The target is an ester cyclase from Actinomycetes. The site considered here lies mainly across a set of strands, where aromatic and aliphatic side chains sit among charged ones, with loops and a short stretch of helix at the margins. A 66-residue minibinder lays two helices against it. All structures and binding effects described here are computed predictions, not experimental findings.

Target sequence: MDTEANKRTVRRVFEEAFTQGDLDVVDACLAPEAVDRHPFADDEPDFRAHLKGNIRMLRAALPDLAASVEDLVAEGDRVAARVHLTGTHTGAPLFGIAPTGSRVAVEQFHIVQCDEGARGVRHWAYVGVDQLAAQVAVTAAI

Starting binder sequence: MSEEELEEMLEFFKEVVKEYKKFGNEEILERLKEIMKKVLKEQLKDEDEETVEEAIKRLEEFFKER

Backbone model:
Amino acid sequence: MDTEANKRTVRRVFEEAFTQGDLDVVDACLAPEAVDRHPFADDEPDFRAHLKGNIRMLRAALPDLAASVEDLVAEGDRVAARVHLTGTHTGAPLFGIAPTGSRVAVEQFHIVQCDEGARGVRHWAYVGVDQLAAQVAVTAAI
Amino acid sequence: MSEEELEEMLEFFKEVVKEYKKFGNEEILERLKEIMKKVLKEQLKDEDEETVEEAIKRLEEFFKER
Repeated sequence: MDTEANKRTVRRVFEEAFTQGDLDVVDACLAPEAVDRHPFADDEPDFRAHLKGNIRMLRAALPDLAASVEDLVAEGDRVAARVHLTGTHTGAPLFGIAPTGSRVAVEQFHIVQCDEGARGVRHWAYVGVDQLAAQVAVTAAI
Repeated sequence: MSEEELEEMLEFFKEVVKEYKKFGNEEILERLKEIMKKVLKEQLKDEDEETVEEAIKRLEEFFKER
């Protein structure tokens, strides 16, 4: 177990999969049994598929999607990440809203538990979905 | 940011702090606190100073628990 390797795994997901669209990185960086945890709901049992779907959706709506890792803290098998996610809504509809060229910028906080191979096995986060939706909607007035 | 969204974020942060306390590393906990403050300040940037100060006080309490 290497906390630097765990940090590298988490950074790759944001910088390579989210920002560059390299979805093979999701399969390289997450264990096949990886789950997405929620404080008050059941876990998502196939995090690889779920995450790739979310990345595809976001990149389709925001062709210039960028996820910048601003801070990383690792201890034991845990990595905490502060991520700045940005994009311009010029692509596919998002949250049922047609693109208007709105700029989005949200701050996210993620925590990942890694296995001994430095692959993520559990994830939970505050991702700011309501903020993203509000930013997309801000110029929809007619 | 709605009050519900703020409460959800703070409950999430509380759980993360609890997990990191298990490792017993005060230096790492201090770094975690500073990161969480950055997230709070950004999320609450359009709120008044009193709202931001109260949220930060609540966050700091998570780190003072035994």

Each candidate is made from the parent sequence, meaning the best design so far, and is compared with it. Replacements are always in the binder.

The first candidate, Phe23Lys + Met36Leu, ranks lower than the starting design. At the end of the first helix, Phe23 covers the target's Glu75, Gly76 and Arg78, whereas lysine reaches only Glu75 and forms no salt bridge. Leu36 touches target Phe109 as methionine does. The binder's Asn25 also loses its hydrogen bond to Glu75, so the cost may be spread over several positions.

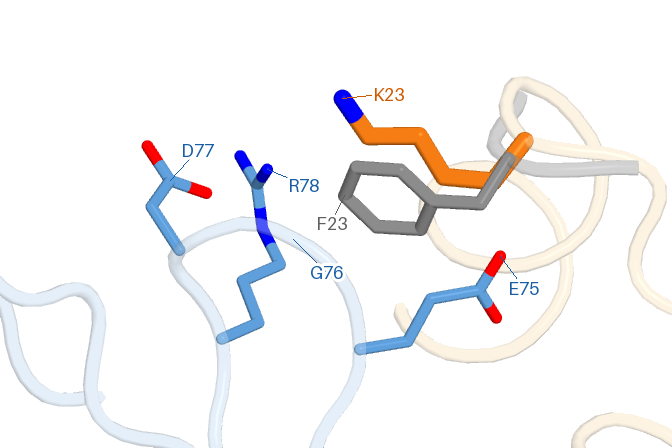
Phe23Lys beside target Glu75, Gly76, Asp77 and Arg78, with the old side chain gray, the new one orange and the target's residues blue. In every panel, a dashed line is a polar contact in that particular model; the text follows the consensus of the predictions, so the two can differ.

Phe12Trp + Phe23His is predicted to impair binding. Phe12, in the first helix, nestles among the target's Phe109, Ile111, Trp124, Ala125 and Tyr126. Tryptophan loses Tyr126 and the binder shifts, suggesting that the larger ring fits awkwardly. His23 retains only target Glu75.

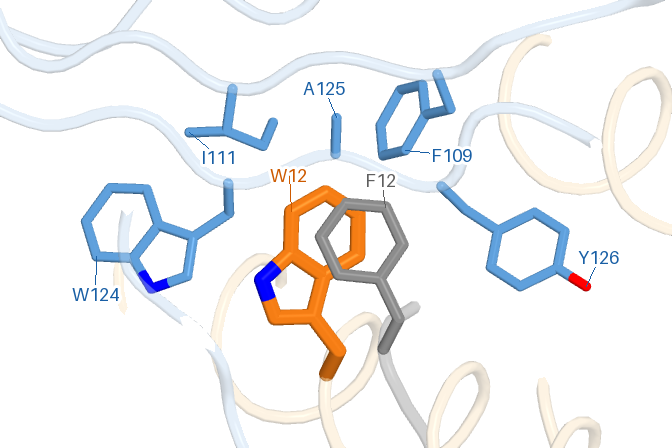
Phe12Trp with target Phe109, Ile111, Trp124, Ala125 and Tyr126.

With Glu5Lys + Ile28Met, predicted affinity is about unchanged. Lysine turns a like-charge encounter with target Asp130 into a salt bridge, while Met28, in the second helix, rests on the same target Val73 and Glu75 as isoleucine. The charge pair may bring little because water competes for both partners.

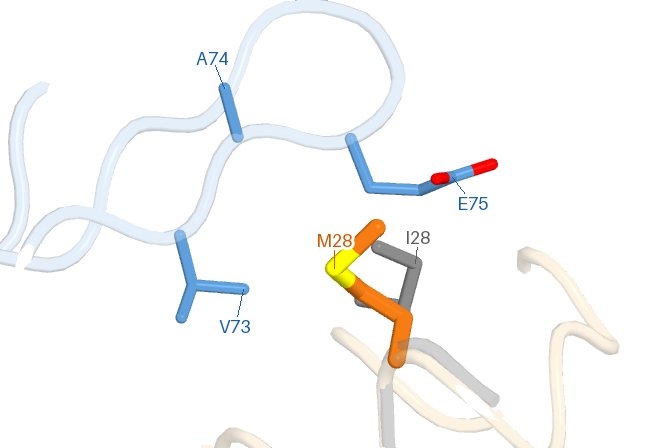
Ile28Met next to target Val73, Ala74 and Glu75.

Glu5His + Met9Leu ranks higher and becomes the parent sequence. Histidine removes the negative charge beside target Asp130 and hydrogen-bonds to it. Leu9 keeps methionine's contact with target Tyr126 using a less flexible side chain. Either could help, although the lysine candidate suggests that relieving the repulsion is not the whole explanation.

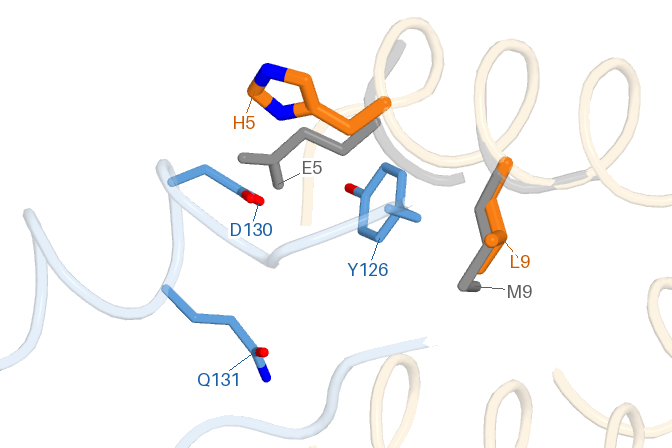
Glu5His and Met9Leu near target Tyr126, Asp130 and Gln131.

Phe12Tyr + Leu32Gln is a poorer predicted binder. The binder shifts, and Tyr12 lies against the target's Pro39, Phe40 and Tyr126, retaining only the last of phenylalanine's partners. Gln32, in the second helix, keeps leucine's contact with target Phe109 and adds Arg82 and a hydrogen bond to Asp71. Both replacements bring polar groups to a hydrophobic surface, which may explain the movement.

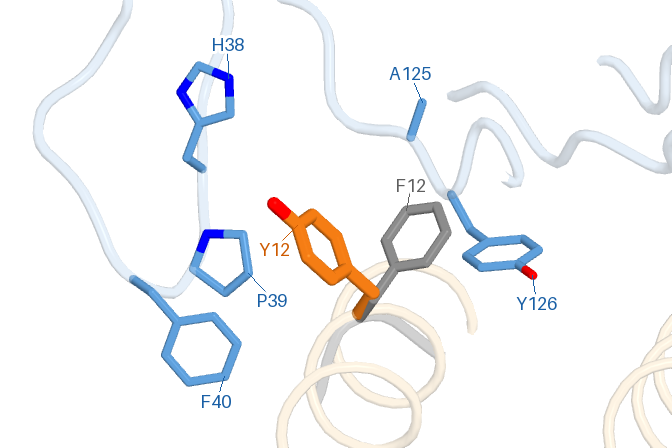
Phe12Tyr with target His38, Pro39, Phe40, Ala125 and Tyr126, the old binder laid onto the new pose.

Predicted affinity falls sharply with Ile28Tyr + Arg31Leu. In the parent sequence both positions touch target Val73, and Arg31 hydrogen-bonds to the backbone of target Leu72. The candidate docks differently, with Tyr28 on the target's Ile111 and Trp124, and Leu31 on Glu75 and Arg78. The added bulk or the missing hydrogen bond could be responsible.

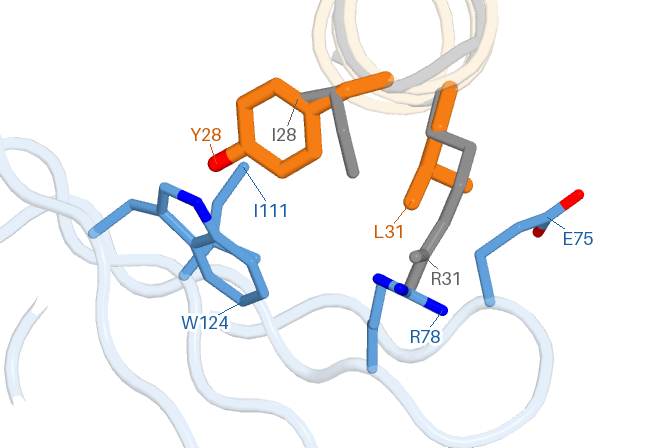
Ile28Tyr and Arg31Leu with target Glu75, Arg78, Ile111 and Trp124, the old binder laid onto the new pose.

Glu8Trp + Ile28Lys is predicted to be harmless, with no clear gain. Trp8, in the first helix, extends glutamate's contact with target Phe40 to Pro39. Lys28 trades contact with the target's Val73 and Glu75 for a salt bridge to Asp71, and the binder's His5 loses its hydrogen bond. Gains and losses may simply cancel.

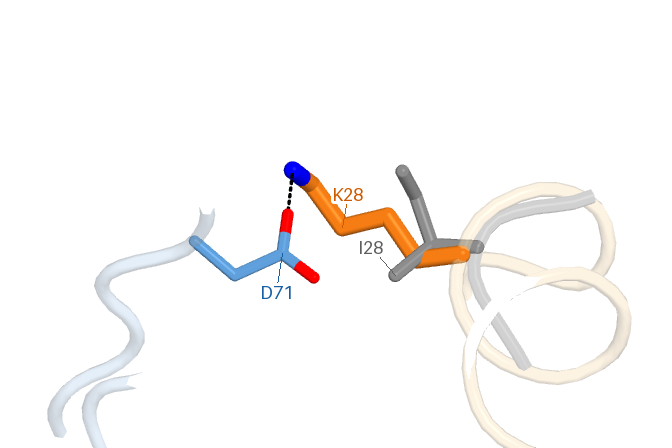
Ile28Lys and target Asp71, the old binder laid onto the new pose.

His5Tyr + Phe12Asp ranks far lower. Neither new residue holds a steady contact, so the link to target Asp130 and the packing around target Phe109 and Trp124 both disappear, and the binder sits differently. Aspartate is costly to strip of water and cannot fill the space of a phenyl ring, making it the likelier cause.

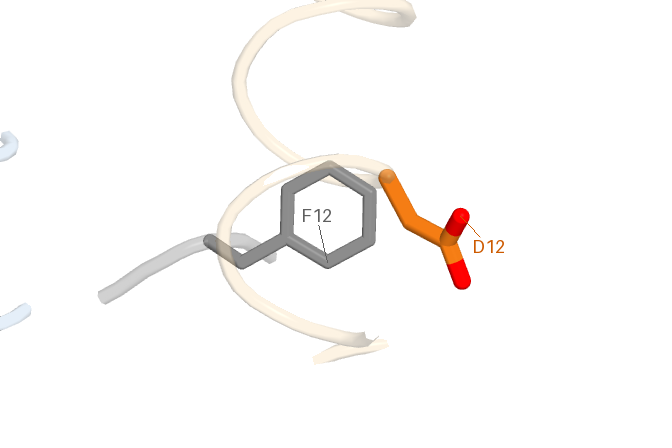
Phe12Asp, the old binder laid onto the new pose, with no target residue close enough to be drawn.

The candidate Leu9Val + Gln43Asp is predicted to be harmful. Val9 still touches target Tyr126. In the second helix, Asp43 gives up glutamine's hydrogen bond to the backbone of target Glu107, but bonds to the target's Tyr126 and Gln131. These contacts do not explain the decline; an extra charge near Glu107 or valine's weaker preference for helices might.

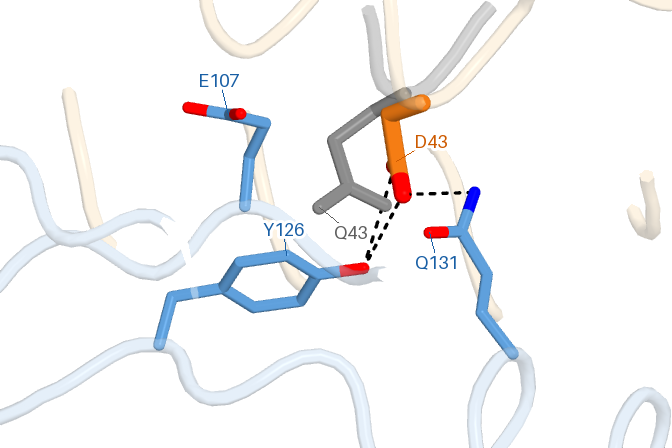
Gln43Asp among target Glu107, Tyr126 and Gln131.

For Tyr20Trp + Ile28Ala, predicted affinity rises, and both replacements are carried forward. Tyr20, in the first helix, hydrogen-bonds to the backbone of the target's Val73 and Ala80. Tryptophan forfeits those bonds but spreads over the target's Val73, Ala74, Glu75, Arg78, Val79 and Ala80. Ala28 releases Val73 and keeps Glu75. Broad packing plausibly outweighs the lost bonds, perhaps with alanine making room.

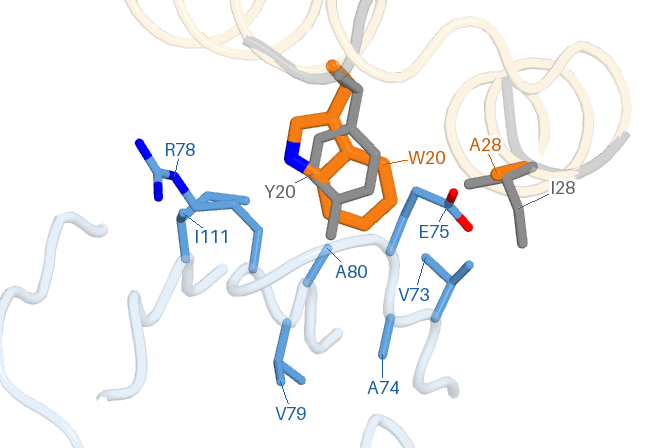
Tyr20Trp and Ile28Ala with target Val73, Ala74, Glu75, Arg78, Val79, Ala80 and Ile111.

Val39Ser + Gln43Met is a better predicted binder and is the next parent sequence. In the second helix, Ser39 preserves valine's contacts with the target's Arg82 and Phe109 and adds a hydrogen bond to Glu107. Met43 gives up glutamine's side-chain hydrogen bonds to lie along the target's Glu107, Gln108 and Tyr126, while its backbone bonds to Gln131. The pair seems to match a hydroxyl to the carboxylate and a nonpolar chain to the ring, though their shares cannot be separated.

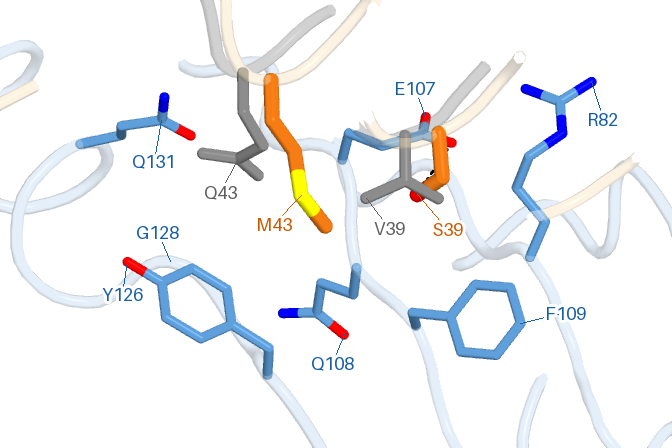
Gln43Met and Val39Ser with target Arg82, Glu107, Gln108, Phe109, Tyr126 and Gln131.

Met1Val + Asn25His is predicted to impair binding severely. At the binder's amino terminus, valine loses methionine's contact with target Tyr126. In the loop between the helices, His25 bonds to target Glu75 through its backbone, where asparagine uses its side chain. Binder Phe12 also loses target Ile111, but such modest changes do not account well for so large a drop.

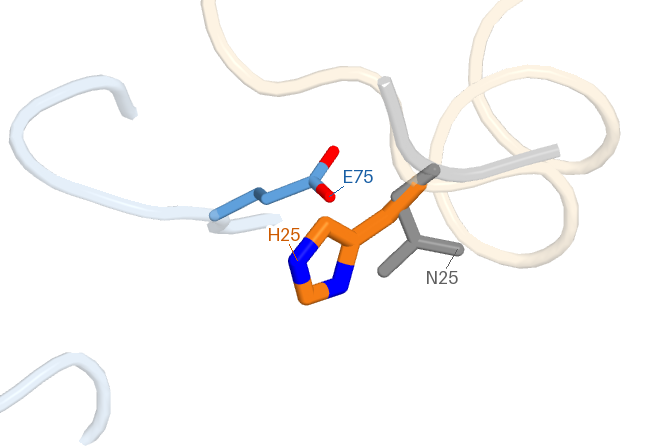
Asn25His beside target Glu75.

Glu19Gly + Glu42Pro ranks about level with the parent sequence, which stays. Glycine abandons the salt bridges from the first helix to the target's Arg37 and Arg78, along with a contact to Trp124. Pro42, in the second helix, touches target Glu107 as glutamate does. The bridges appear dispensable, unless removing an acid near Glu107 offsets their loss.

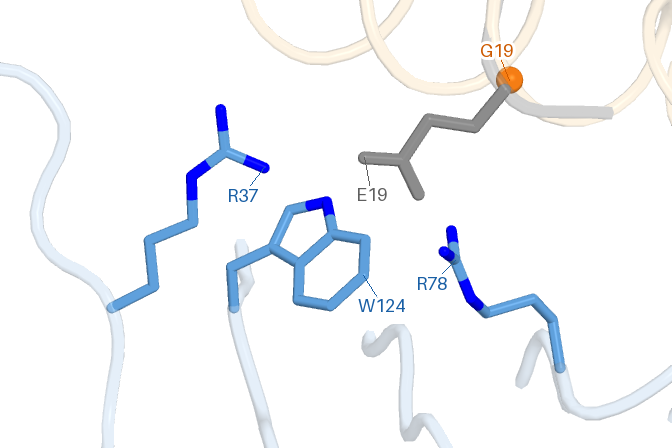
Glu19Gly with target Arg37, Arg78 and Trp124.

Glu19Trp + Leu32Phe is a much poorer predicted binder. The binder takes up another pose, in which Trp19 leaves glutamate's salt bridges behind and occupies much of the target surface from Val73 to Ala80 that Trp20 covers in the parent sequence. Phe32 rests on target Phe109, which leucine only grazes. Since glycine is tolerated at position 19, added bulk is a likelier cause than lost charge.

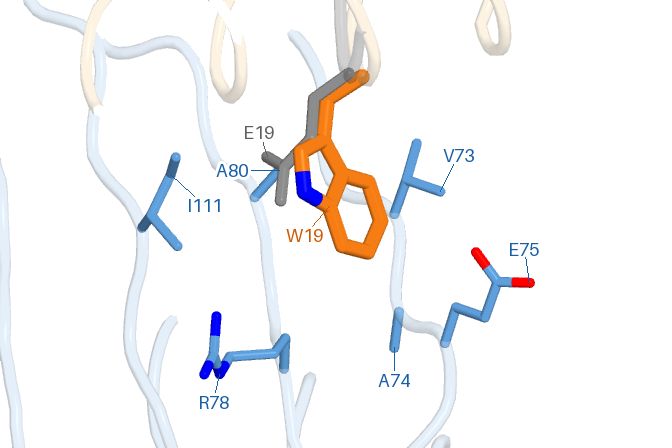
Glu19Trp with target Val73, Ala74, Glu75, Arg78, Ala80 and Ile111, the old binder laid onto the new pose.

Leu9Tyr + Phe12Arg lowers predicted affinity. Tyr9 reaches beyond target Tyr126 to Pro39, Phe40 and Trp124. Arg12, however, keeps only Trp124 from phenylalanine's cluster and brings a positive charge close to target Arg37. The wider contact at position 9 apparently cannot make up for this.

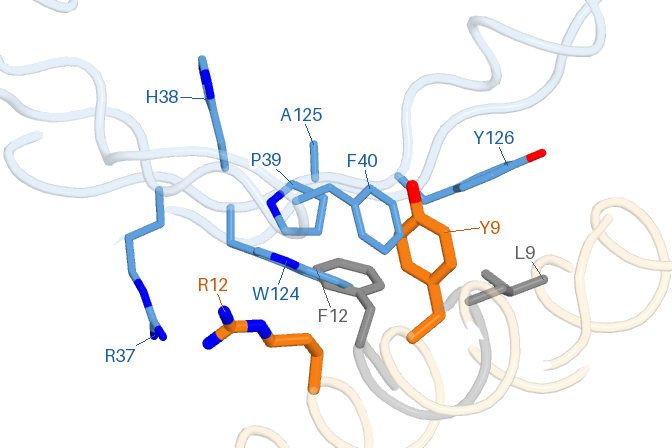
Phe12Arg and Leu9Tyr with target Arg37, Pro39, Phe40, Trp124 and Tyr126.

The combination Glu8Ile + Ile35Trp is predicted to be very harmful. Ile8 meets target Tyr126 in place of Phe40. In the second helix, Ile35 sits on the target's Asp71, Val73, Ala80 and Phe109, and tryptophan adds Leu72, Ala81 and Arg82. Yet the binder's Met1, Asn25 and Met36 all lose packing contacts, suggesting that the large ring props its neighbors away from the surface.

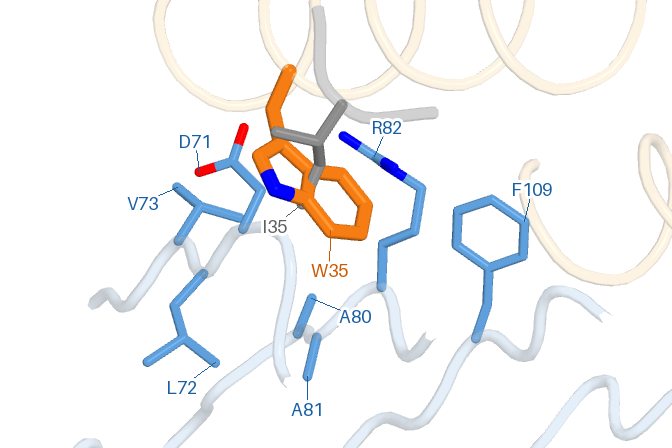
Ile35Trp against target Asp71, Leu72, Val73, Ala80, Ala81, Arg82 and Phe109.

Leu9Gln + Phe12Leu ranks lower. Gln9 remains on target Tyr126, but Leu12 touches only Trp124 of the target residues that surround phenylalanine. Binder Glu19 also loses the target's Arg37 and Trp124. Hydrophobicity alone seems insufficient at position 12, although the polar glutamine may share the cost.

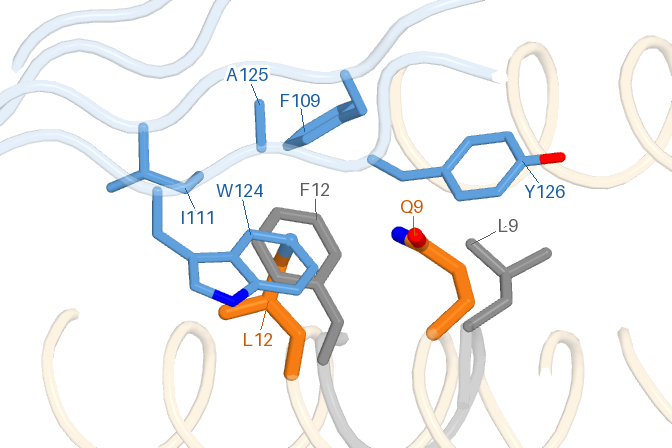
Phe12Leu and Leu9Gln with target Phe109, Ile111, Trp124, Ala125 and Tyr126.

Glu19Asp + Phe23Gly leaves predicted affinity essentially where it is. The shorter Asp19 keeps the salt bridge to target Arg78 but not to Arg37. Gly23 loses the target's Gly76 and Arg78 and only brushes Glu75. The ring at position 23 thus looks expendable here, so its removal alone is unlikely to explain the earlier lysine and histidine results.

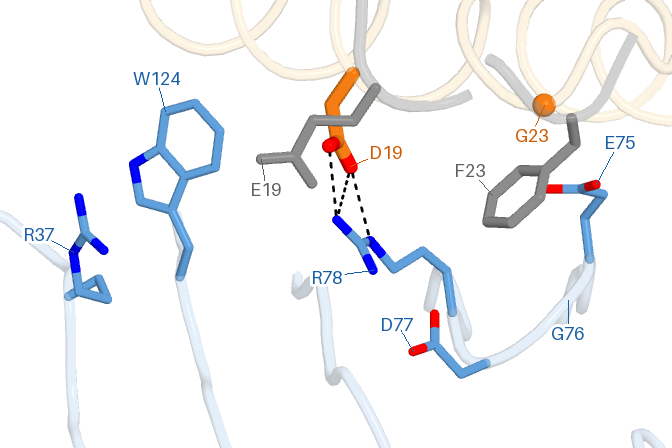
Glu19Asp and Phe23Gly near target Arg37, Glu75, Gly76, Asp77, Arg78 and Trp124.

Phe13Met + Ala28Leu is predicted to be neutral and is not retained. Met13, in the first helix, lets go of target Phe109, while Leu28 touches target Glu75 just as alanine does. This tolerance for leucine suggests that the earlier gain owes more to Trp20 than to a small residue at position 28.

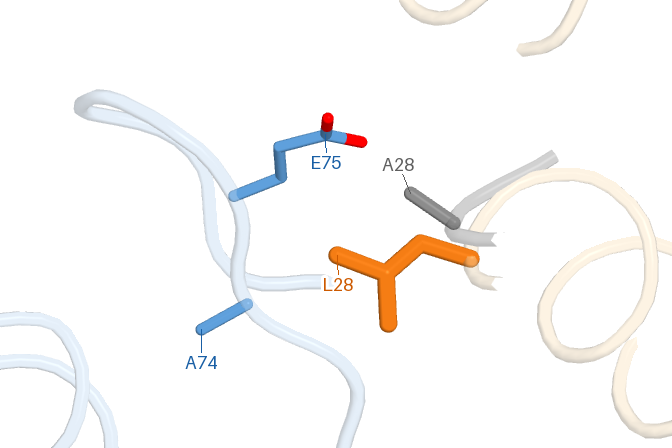
Ala28Leu beside target Ala74 and Glu75.

The best design overall carries Glu5His + Met9Leu + Tyr20Trp + Ile28Ala + Val39Ser + Gln43Met. It ranks far higher than the starting design, and its interface is predicted with confidence.

Final binder sequence: MSEEHLEELLEFFKEVVKEWKKFGNEEALERLKEIMKKSLKEMLKDEDEETVEEAIKRLEEFFKER

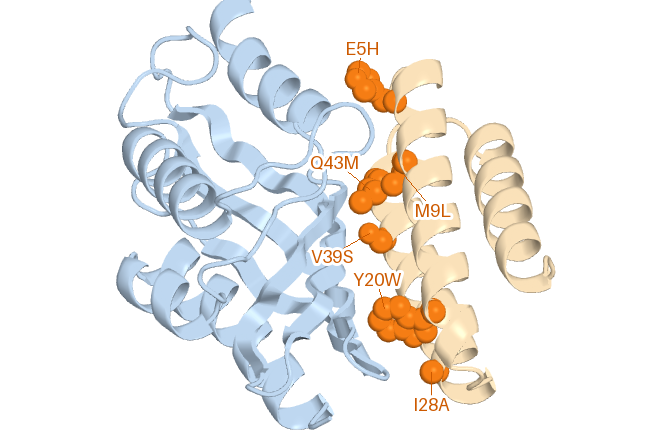
The whole final complex, with the target pale blue, the binder pale orange and the side chains that differ from the start as orange spheres.

The predictions favor two aromatic anchors on the binder: phenylalanine at position 12, among the target's Phe109, Ile111, Trp124, Ala125 and Tyr126, and tryptophan at position 20, across the target strands from Val73 to Ala80. Every candidate that replaces Phe12 ranks lower, though each carries a second replacement. Around these anchors, the favored binder has a medium-sized aliphatic residue at position 35, leucine at 9 and methionine at 43 against target Tyr126, a small hydroxyl at 39 for target Glu107, and histidine at 5 beside target Asp130, even though its hydrogen bond does not persist.

Binder positions 13, 19, 23 and 28 accept some replacements, and gaining or losing a salt bridge does little by itself to foretell the ranking. The predictions argue against charge or a change of size at position 12, large new rings at 19, 28, 32 or 35, and an acid at 43. They also favor leaving Met1, Asn25 and Arg31 in place, with the same caution that each is changed only as part of a pair.